Side-chain substitutions in a minibinder against an ArsR family regulator

The target is an ArsR family transcriptional regulator from Actinomycetota, possibly a single domain of it. All structures and outcomes here are computed predictions, and none has been tested experimentally.

Target sequence: MPDLDPVIHAQARLKVVTALASVPAGDVLAFPRLQELTDMTAGNLSTHLRKLEDAGYVSVEKAHKGRTPVTWVGLTDRGRLAFREYREALQALLDPGPDDAGSDAQPRAAPVPGDAEAEVHGQIDDTEGRG

Starting design: SEELKKLRKKLAEKLVDKAKEIFVKHPEMLKSEPARDFLRFLISFFDKAAKSAIKAGEDPTEYIEAKRFFEYLLKKGEELAANQ

Here is the predicted structure of the unmutated complex.
Amino acid sequence: MPDLDPVIHAQARLKVVTALASVPAGDVLAFPRLQELTDMTAGNLSTHLRKLEDAGYVSVEKAHKGRTPVTWVGLTDRGRLAFREYREALQALLDPGPDDAGSDAQPRAAPVPGDAEAEVHGQIDDTEGRG
Amino acid sequence: SEELKKLRKKLAEKLVDKAKEIFVKHPEMLKSEPARDFLRFLISFFDKAAKSAIKAGEDPTEYIEAKRFFEYLLKKGEELAANQ
């Protein structure tokens, strides 16, 4: 079976990572905004952020906006990679190979210039493919 | 293969729940391109799941419905982004 990252796979943490991944790379969210997006109590969110931070997937920065304390939360480069890998592992569970439907799959057709399906974005004229 | 079917169903339910909890409740998130990129992933994910189910002689309905739901959300996000 594909290896699903257990830190990300937990339901609460998947919500947190999804929210953080849904803003541009390098951007951060204030803790109350992340609460709102994930519909979590402060205590629950703090617990899951600690687990994500321990894994290196989020950054948590305590700062001030003027005199008001603000906690900024962002997805690290490591966390963005881990989430992408998590999504790829999910697809591997559903589709063991888009071009390989099992043991009855044909050998790649003799290199014929008619293989339209597998060429959605394949390199054009790549090896005339012994594909 | 029955174990794989059960796993696929569980994953589909989790993915739909996550999208509902964030994007339905907070549609302003869909103005962001990364959020719409995630929806495109989900659409592709369930499209492949439906095709795989059809090839396996399995009922694809749950996957087709999930795909349509995420296509609806993506369309809403594109409308919100266009209205600035």
């Amino acid at each position: 079976m594909p290896d699903l990252d257990p830190v990300i796979h937990a339901q609460a943490r998947l919500k947190v990572v999804t929210a953080l991944a849904s803003v541009p790379a390098g951007d951060v969210l204030a803790f109350p905004r992340l609460q709102e997006l994930t519909d979590m109590t402060a205590g629950n969110l703090s617990t899951h952020l600690r687990k994500l931070e321990d894994a290196g997937y989020v950054s948590v920065e305590k700062a001030h906006k003027g005199r008001t304390p603000v906690t900024w939360v962002g997805l690290t480069d490591r966390g963005r990679l881990a989430f992408r890998e998590y999504r790829e592992a999910l697809q591997a569970l559903l589709d063991p190979g888009p071009d390989d439907a099992g043991s009855d799959a044909q050998p790649r057709a003799a290199p014929v210039p008619g293989d339209a399906e597998a060429e959605v974005h394949g390199q054009i004229d790549d090896t005339e493919g012994r594909g | 293969s029955e174990e794989l079917k059960k796993l696929r169903k569980k994953l589909a339910e989790k993915l739909v729940d996550k999208a509902k909890e964030i994007f339905v409740k907070h549609p302003e998130m869909l103005k962001s391109e990364p959020a719409r990129d995630f929806l495109r992933f989900l659409i592709s994910f369930f499209d492949k799941a439906a095709k795989s189910a059809i090839k396996a002689g399995e009922d694809p309905t749950e996957y087709i419905e999930a795909k349509r739901f995420f296509e609806y959300l993506l369309k809403k996000g594109e409308e919100l982004a266009a209205n600035q």

The 84-residue binder meets the target through three helices. Below, target residues are always labelled as such, and all others belong to the binder. In helix 1, Leu7, Arg8, Leu11 and Leu15 cover a hydrophobic patch formed by target Leu90, Leu93 and Leu94, while Lys18, Glu21 and Ile22 lie along the target helix carrying Gln11 and Lys15. Helix 2 reaches target Ser22, Arg33 and Leu37. Helix 3 runs from target Ser22 back to the leucine patch, presenting Phe38, Phe41 and Phe45 along the way. Each variant is built on the best design so far and compared with it.

1. Against the starting design, p.Glu28Arg/p.Lys48Arg is predicted to give a far poorer binder. Originally, Glu28 in helix 2 forms a salt bridge with target Arg33, and Lys48 in helix 3 rests against target Gln91 and Asp95. The variant cannot be placed reliably. Repulsion between Arg28 and target Arg33 is a plausible cause, but either substitution could be responsible.

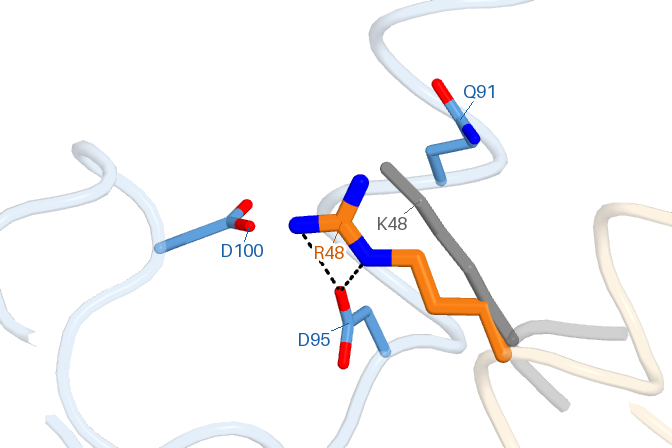
The p.Lys48Arg site near target Gln91 and Asp95, with the old side chain gray, the new one orange and target residues blue. Dashes in these pictures mark polar contacts in a single prediction; the text follows the consensus of the predictions, so the two can differ.

2. For p.Leu11Val, the computed binding verdict is favorable. Valine keeps this helix 1 position against target Leu90 and Leu93, while Arg8 gains contact with target Leu93 and Lys14 with target Leu14. The shorter side chain may let the helix settle more closely. Val11 is carried forward.

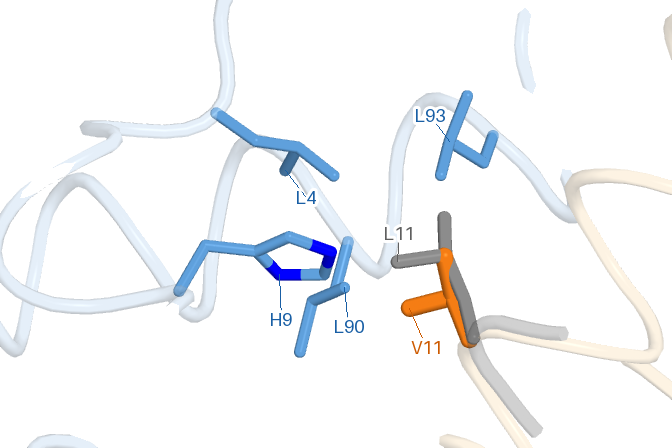
The p.Leu11Val site with target Leu4, His9, Leu90 and Leu93.

3. In the p.Arg8Glu/p.Lys48Met variant, modelled binding deteriorates sharply. Beforehand, Arg8 lies against target Leu93 and Leu94 and hydrogen-bonds to the former's backbone, whereas Lys48 only grazes target Gln91. Afterwards, no dependable arrangement emerges. Glutamate cannot donate that hydrogen bond, which may matter, although its effect is not isolated.

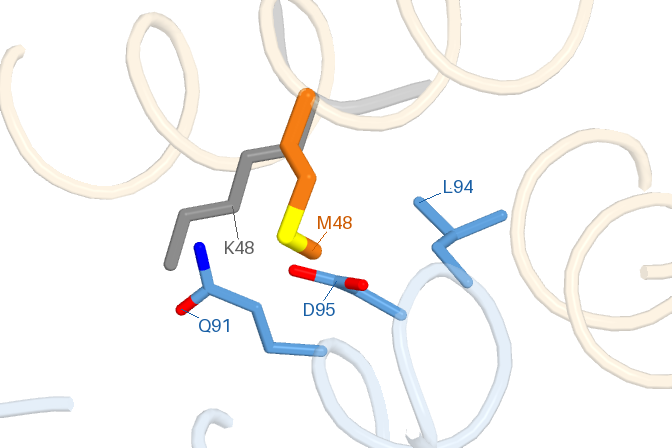
The p.Lys48Met substitution overlaid on the earlier pose, with target Gln91, Leu94 and Asp95.

4. The p.Phe23Thr substitution greatly weakens predicted affinity. Phe23, late in helix 1, touches target Ser22, and with threonine the binder's position becomes uncertain. So modest a contact hardly explains the loss; the large ring may also support the binder's own fold.

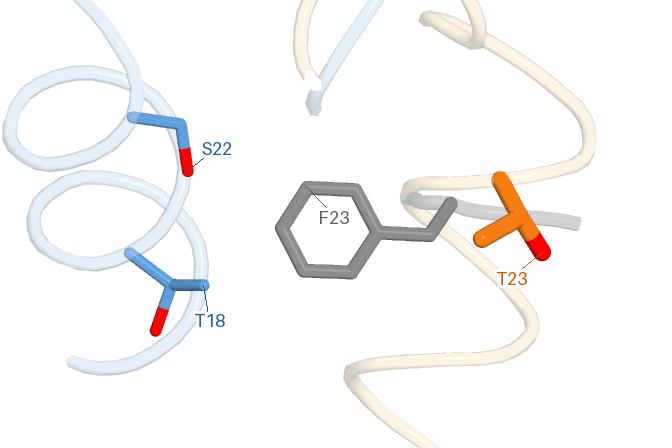
The p.Phe23Thr substitution overlaid on the earlier pose, with target Thr18 and Ser22.

5. Against the best design so far, p.Glu28Leu/p.Asp37Glu is predicted to make a much poorer binder. Leucine cannot reproduce the salt bridge from Glu28 to target Arg33, Asp37 in helix 3 has no consistent contact to lose, and the resulting complex is poorly defined. Both replacements of Glu28 suggest that its charge matters, though each comes with another substitution.

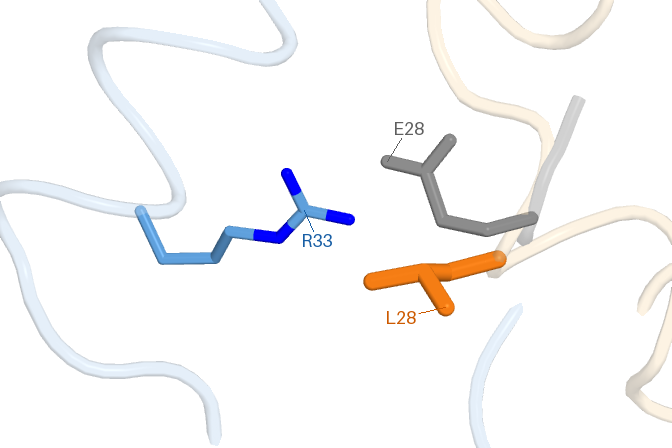
The p.Glu28Leu substitution overlaid on the earlier pose, with target Arg33.

6. For p.Arg40Ser, the computed verdict is strongly unfavorable. Neither side chain at this helix 3 position consistently touches the target, yet the binder shifts. Asp37 gains a salt bridge to target Arg87, Lys48 meets target Leu94, and Lys14 leaves target Leu14. These contacts do not explain the decline.

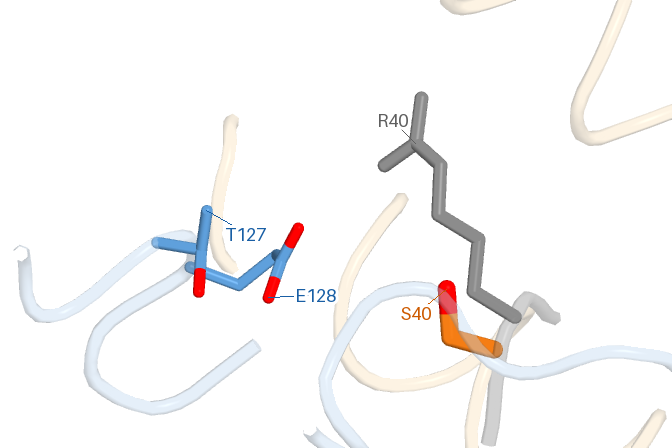
The p.Arg40Ser site with target Thr127 and Glu128.

7. With p.Leu4Arg/p.Phe23Ile, binding is expected to deteriorate greatly. Leu4, early in helix 1, brushes target Met1 and Leu93, and arginine is similarly peripheral near target Leu93, Gly97 and Asp100. Ile23 loses the ring's contact with target Ser22. The binder moves, separating Leu7 from target Met1 and loosening Arg8 from target Leu93. This fits a preference for Phe23, although Arg4 may contribute.

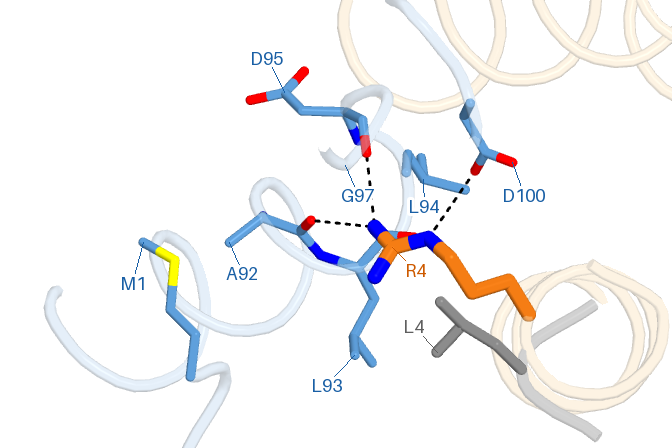
The p.Leu4Arg site with target Met1, Leu93, Gly97 and Asp100.

8. The p.Leu7Phe/p.Glu21Thr pair improves predicted affinity. In the best design so far, Leu7 touches target Met1; phenylalanine instead spreads across target Leu90, Leu93 and Leu94, a nonpolar surface suited to a broad ring. Thr21 stays against target Lys15 but gives up the salt bridge. Hydrogen bonds also appear from Lys18 to target Gln11 and from Ser44 to target Gln91. This comparison cannot divide the credit, and both substitutions are carried forward.

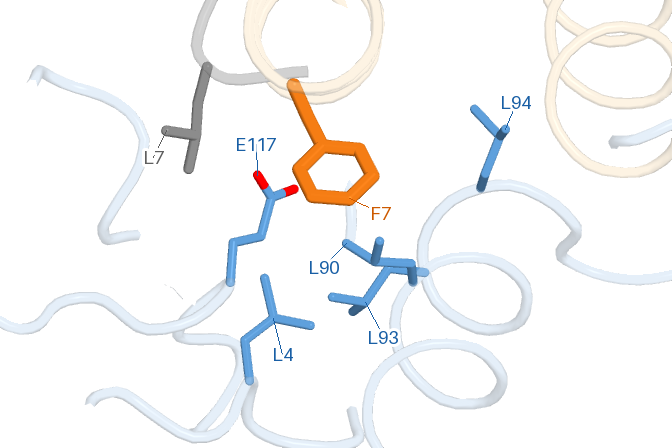
The p.Leu7Phe site with target Leu90, Leu93 and Leu94, the earlier binder overlaid on the new pose.

9. The reversal p.Val11Leu is predicted to leave a far poorer binder. Both residues touch target Leu90. With leucine, however, Lys14 loses its hydrogen bond to the backbone of target His9, and Lys18 loses its bond to target Gln11, although Ser52 gains one to the backbone of target Leu94. As variant 2 suggests, extra bulk here may disturb how helix 1 sits.

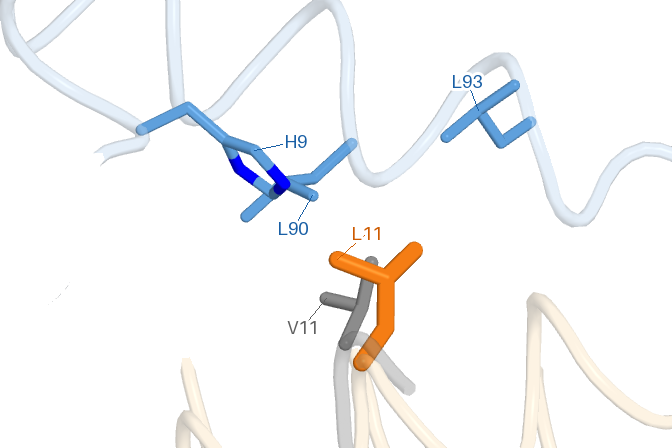
The p.Val11Leu site with target His9, Leu90 and Leu93, the earlier binder overlaid on the new pose.

10. For p.Phe7Leu, the modelled binding verdict is unfavorable. Leucine retains target Leu93 but no longer reaches target Leu90 or Leu94, while Val11 picks up target Leu93. Because Thr21 stays, this variant isolates a benefit of Phe7, probably its wider coverage of the patch.

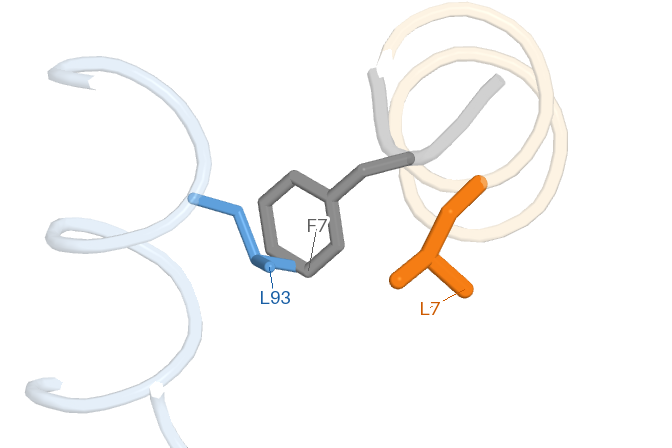
The p.Phe7Leu site with target Leu93, the earlier binder overlaid on the new pose.

11. In the p.Met29Val/p.Phe38Val variant, predicted binding falls steeply. Met29 in helix 2 sits against target Ser22 and Leu37, and Phe38 in helix 3 against target Thr18, Phe83 and Arg87. The valines only skim these partners, and the binder shifts, shedding helix 1 contacts with target Gln11 and Leu14. Valine is probably too short at one or both sites.

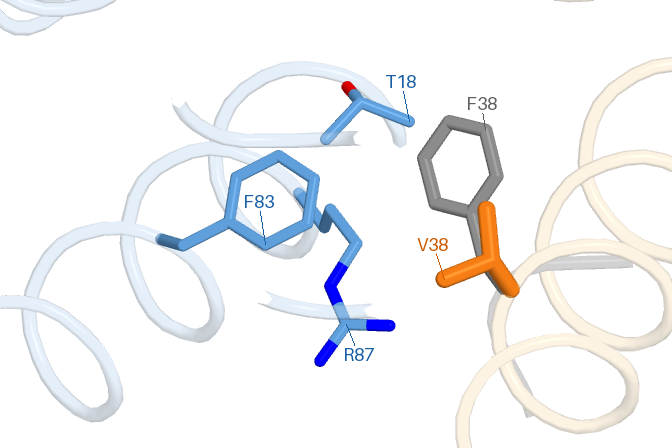
The p.Phe38Val site with target Thr18, Phe83 and Arg87.

12. The p.Pro34Asn substitution weakens computed affinity. At the start of helix 3, asparagine keeps proline's contacts with target Ser22 and Val23 and adds a hydrogen bond to the latter's backbone. Elsewhere, Lys14 loses its bond to target His9. Proline's rigidity may be worth more here than an added polar contact.

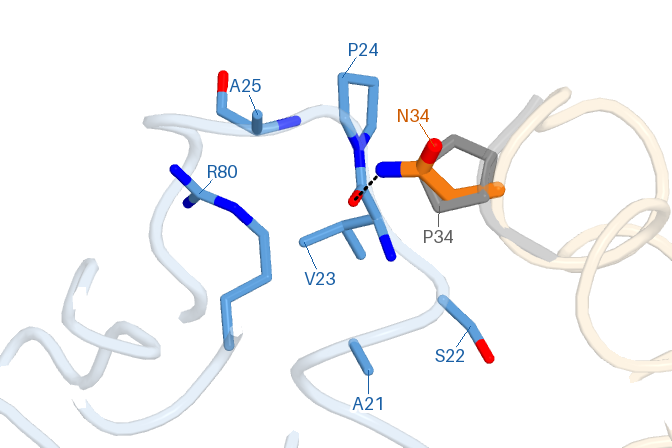
The p.Pro34Asn site with target Ser22, Val23 and Pro24.

13. Against the best design so far, p.Ser52Thr is predicted to leave binding about the same. Ser52 in helix 3 lightly touches target Leu94, and threonine hydrogen-bonds to that residue's backbone. A bond at the interface edge may gain little over one with water. Ser52 stays.

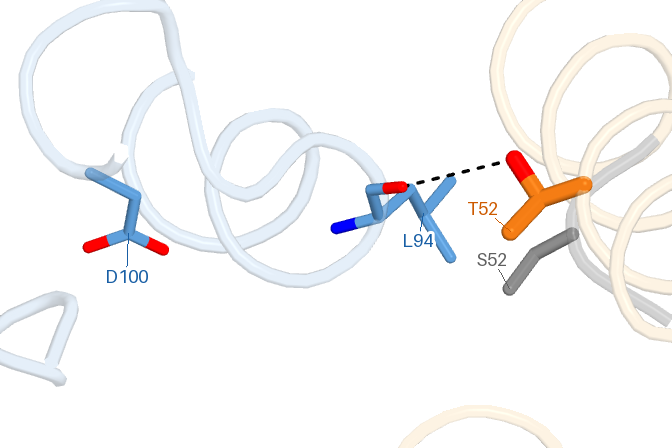
The p.Ser52Thr site with target Leu94 and Asp100.

14. For p.Pro34Glu, the predicted verdict is heavily unfavorable. Glutamate still meets target Ser22 and Val23, while Lys18 loses its hydrogen bond to target Gln11. Both replacements of Pro34 preserve local packing yet fare worse, suggesting that proline's role is to shape the start of the helix.

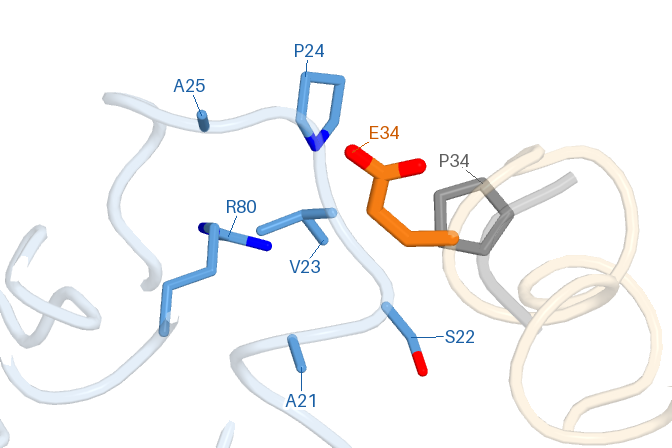
The p.Pro34Glu site with target Ser22, Val23 and Arg80.

15. With p.Ala35Ile/p.Lys51Glu, binding is expected to deteriorate severely. In helix 3, Ala35 sits against target Ser22, whereas Lys51 has no regular target partner. The variant finds no convincing placement. Isoleucine may crowd a space that fits alanine, but an effect of the charge reversal cannot be excluded.

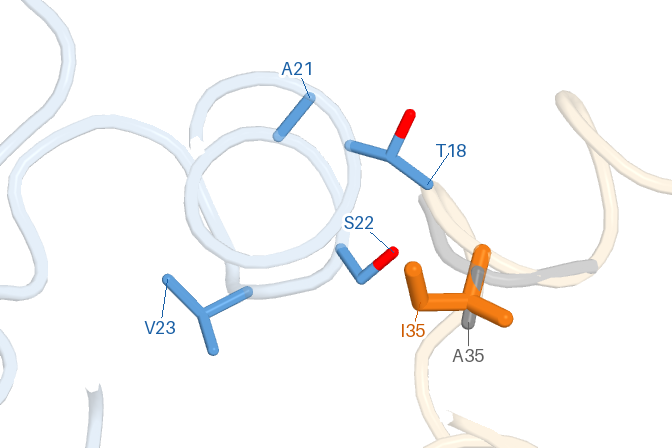
The p.Ala35Ile substitution overlaid on the earlier pose, with target Thr18, Ala21, Ser22 and Val23.

16. The p.Lys18Ile substitution greatly improves predicted affinity. Isoleucine gives up lysine's hydrogen bond to target Gln11, keeps its packing against target Gln11, Leu14 and Lys15, and adds target Thr18. Lys14 and Asp17 now hydrogen-bond to target Gln11. The site appears to prefer a branched nonpolar group, and removing a positive charge near target Lys15 may also help. Ile18 is carried forward.

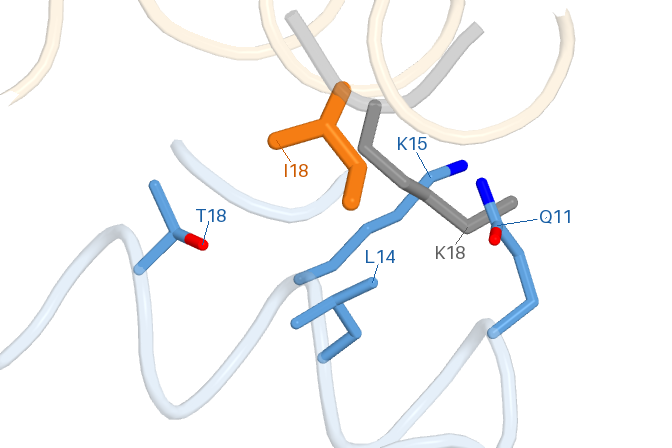
The p.Lys18Ile site with target Gln11, Leu14, Lys15 and Thr18.

17. Against the best design so far, p.Ala49Tyr is predicted to give a roughly equivalent binder. Either side chain at this helix 3 position touches target Leu94. The binder shifts, with Arg8 gaining hydrogen bonds to the backbones of target Leu93 and Asp95 while Lys14 loses one to target Gln11. These changes may offset each other, and Ala49 stays.

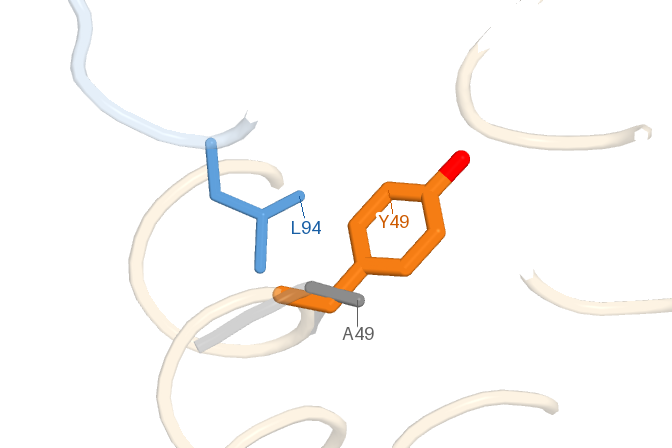
The p.Ala49Tyr site with target Leu94.

The best design overall is variant 16, which carries p.Leu7Phe/p.Leu11Val/p.Lys18Ile/p.Glu21Thr. It is predicted to bind far better than the starting design, and its interface is modelled with confidence.

Final design: SEELKKFRKKVAEKLVDIAKTIFVKHPEMLKSEPARDFLRFLISFFDKAAKSAIKAGEDPTEYIEAKRFFEYLLKKGEELAANQ

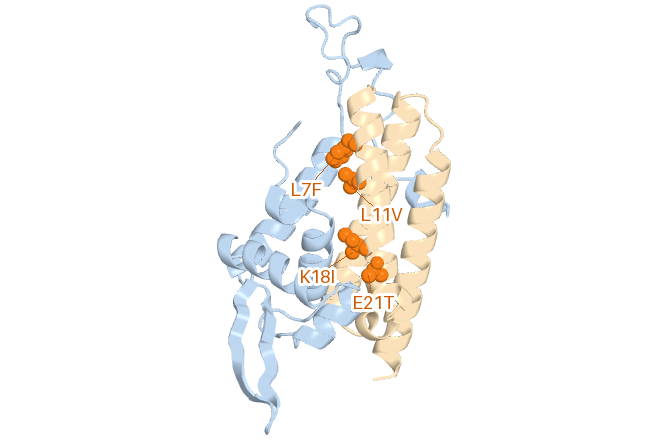
The final complex, with the target pale blue, the binder pale orange and side chains that differ from the start as orange spheres.

Against this target, the predictions favor nonpolar side chains of well-matched size along helix 1: a broad aromatic at binder position 7 over target Leu90, Leu93 and Leu94, a compact valine at 11, and isoleucine at 18 against target Leu14 and Thr18. Polar neighbors at binder positions 14 and 17 can then satisfy target Gln11. Thr21 is compatible with this arrangement, though its own contribution is unresolved.

The predictions also favor keeping Phe23, Pro34 and Arg40, the last despite its lack of a consistent target contact. Paired substitutions give more tentative support to an acidic residue at binder position 28 facing target Arg33, large hydrophobic residues at 29 and 38, a small one at 35, and arginine at 8. Enlarging Ala49 or Ser52 brings no clear predicted gain in the variants tried. The changes to avoid are added bulk at binder position 11, smaller residues in place of Phe7 or Phe23, and loss of the proline that opens helix 3, even in exchange for a hydrogen bond.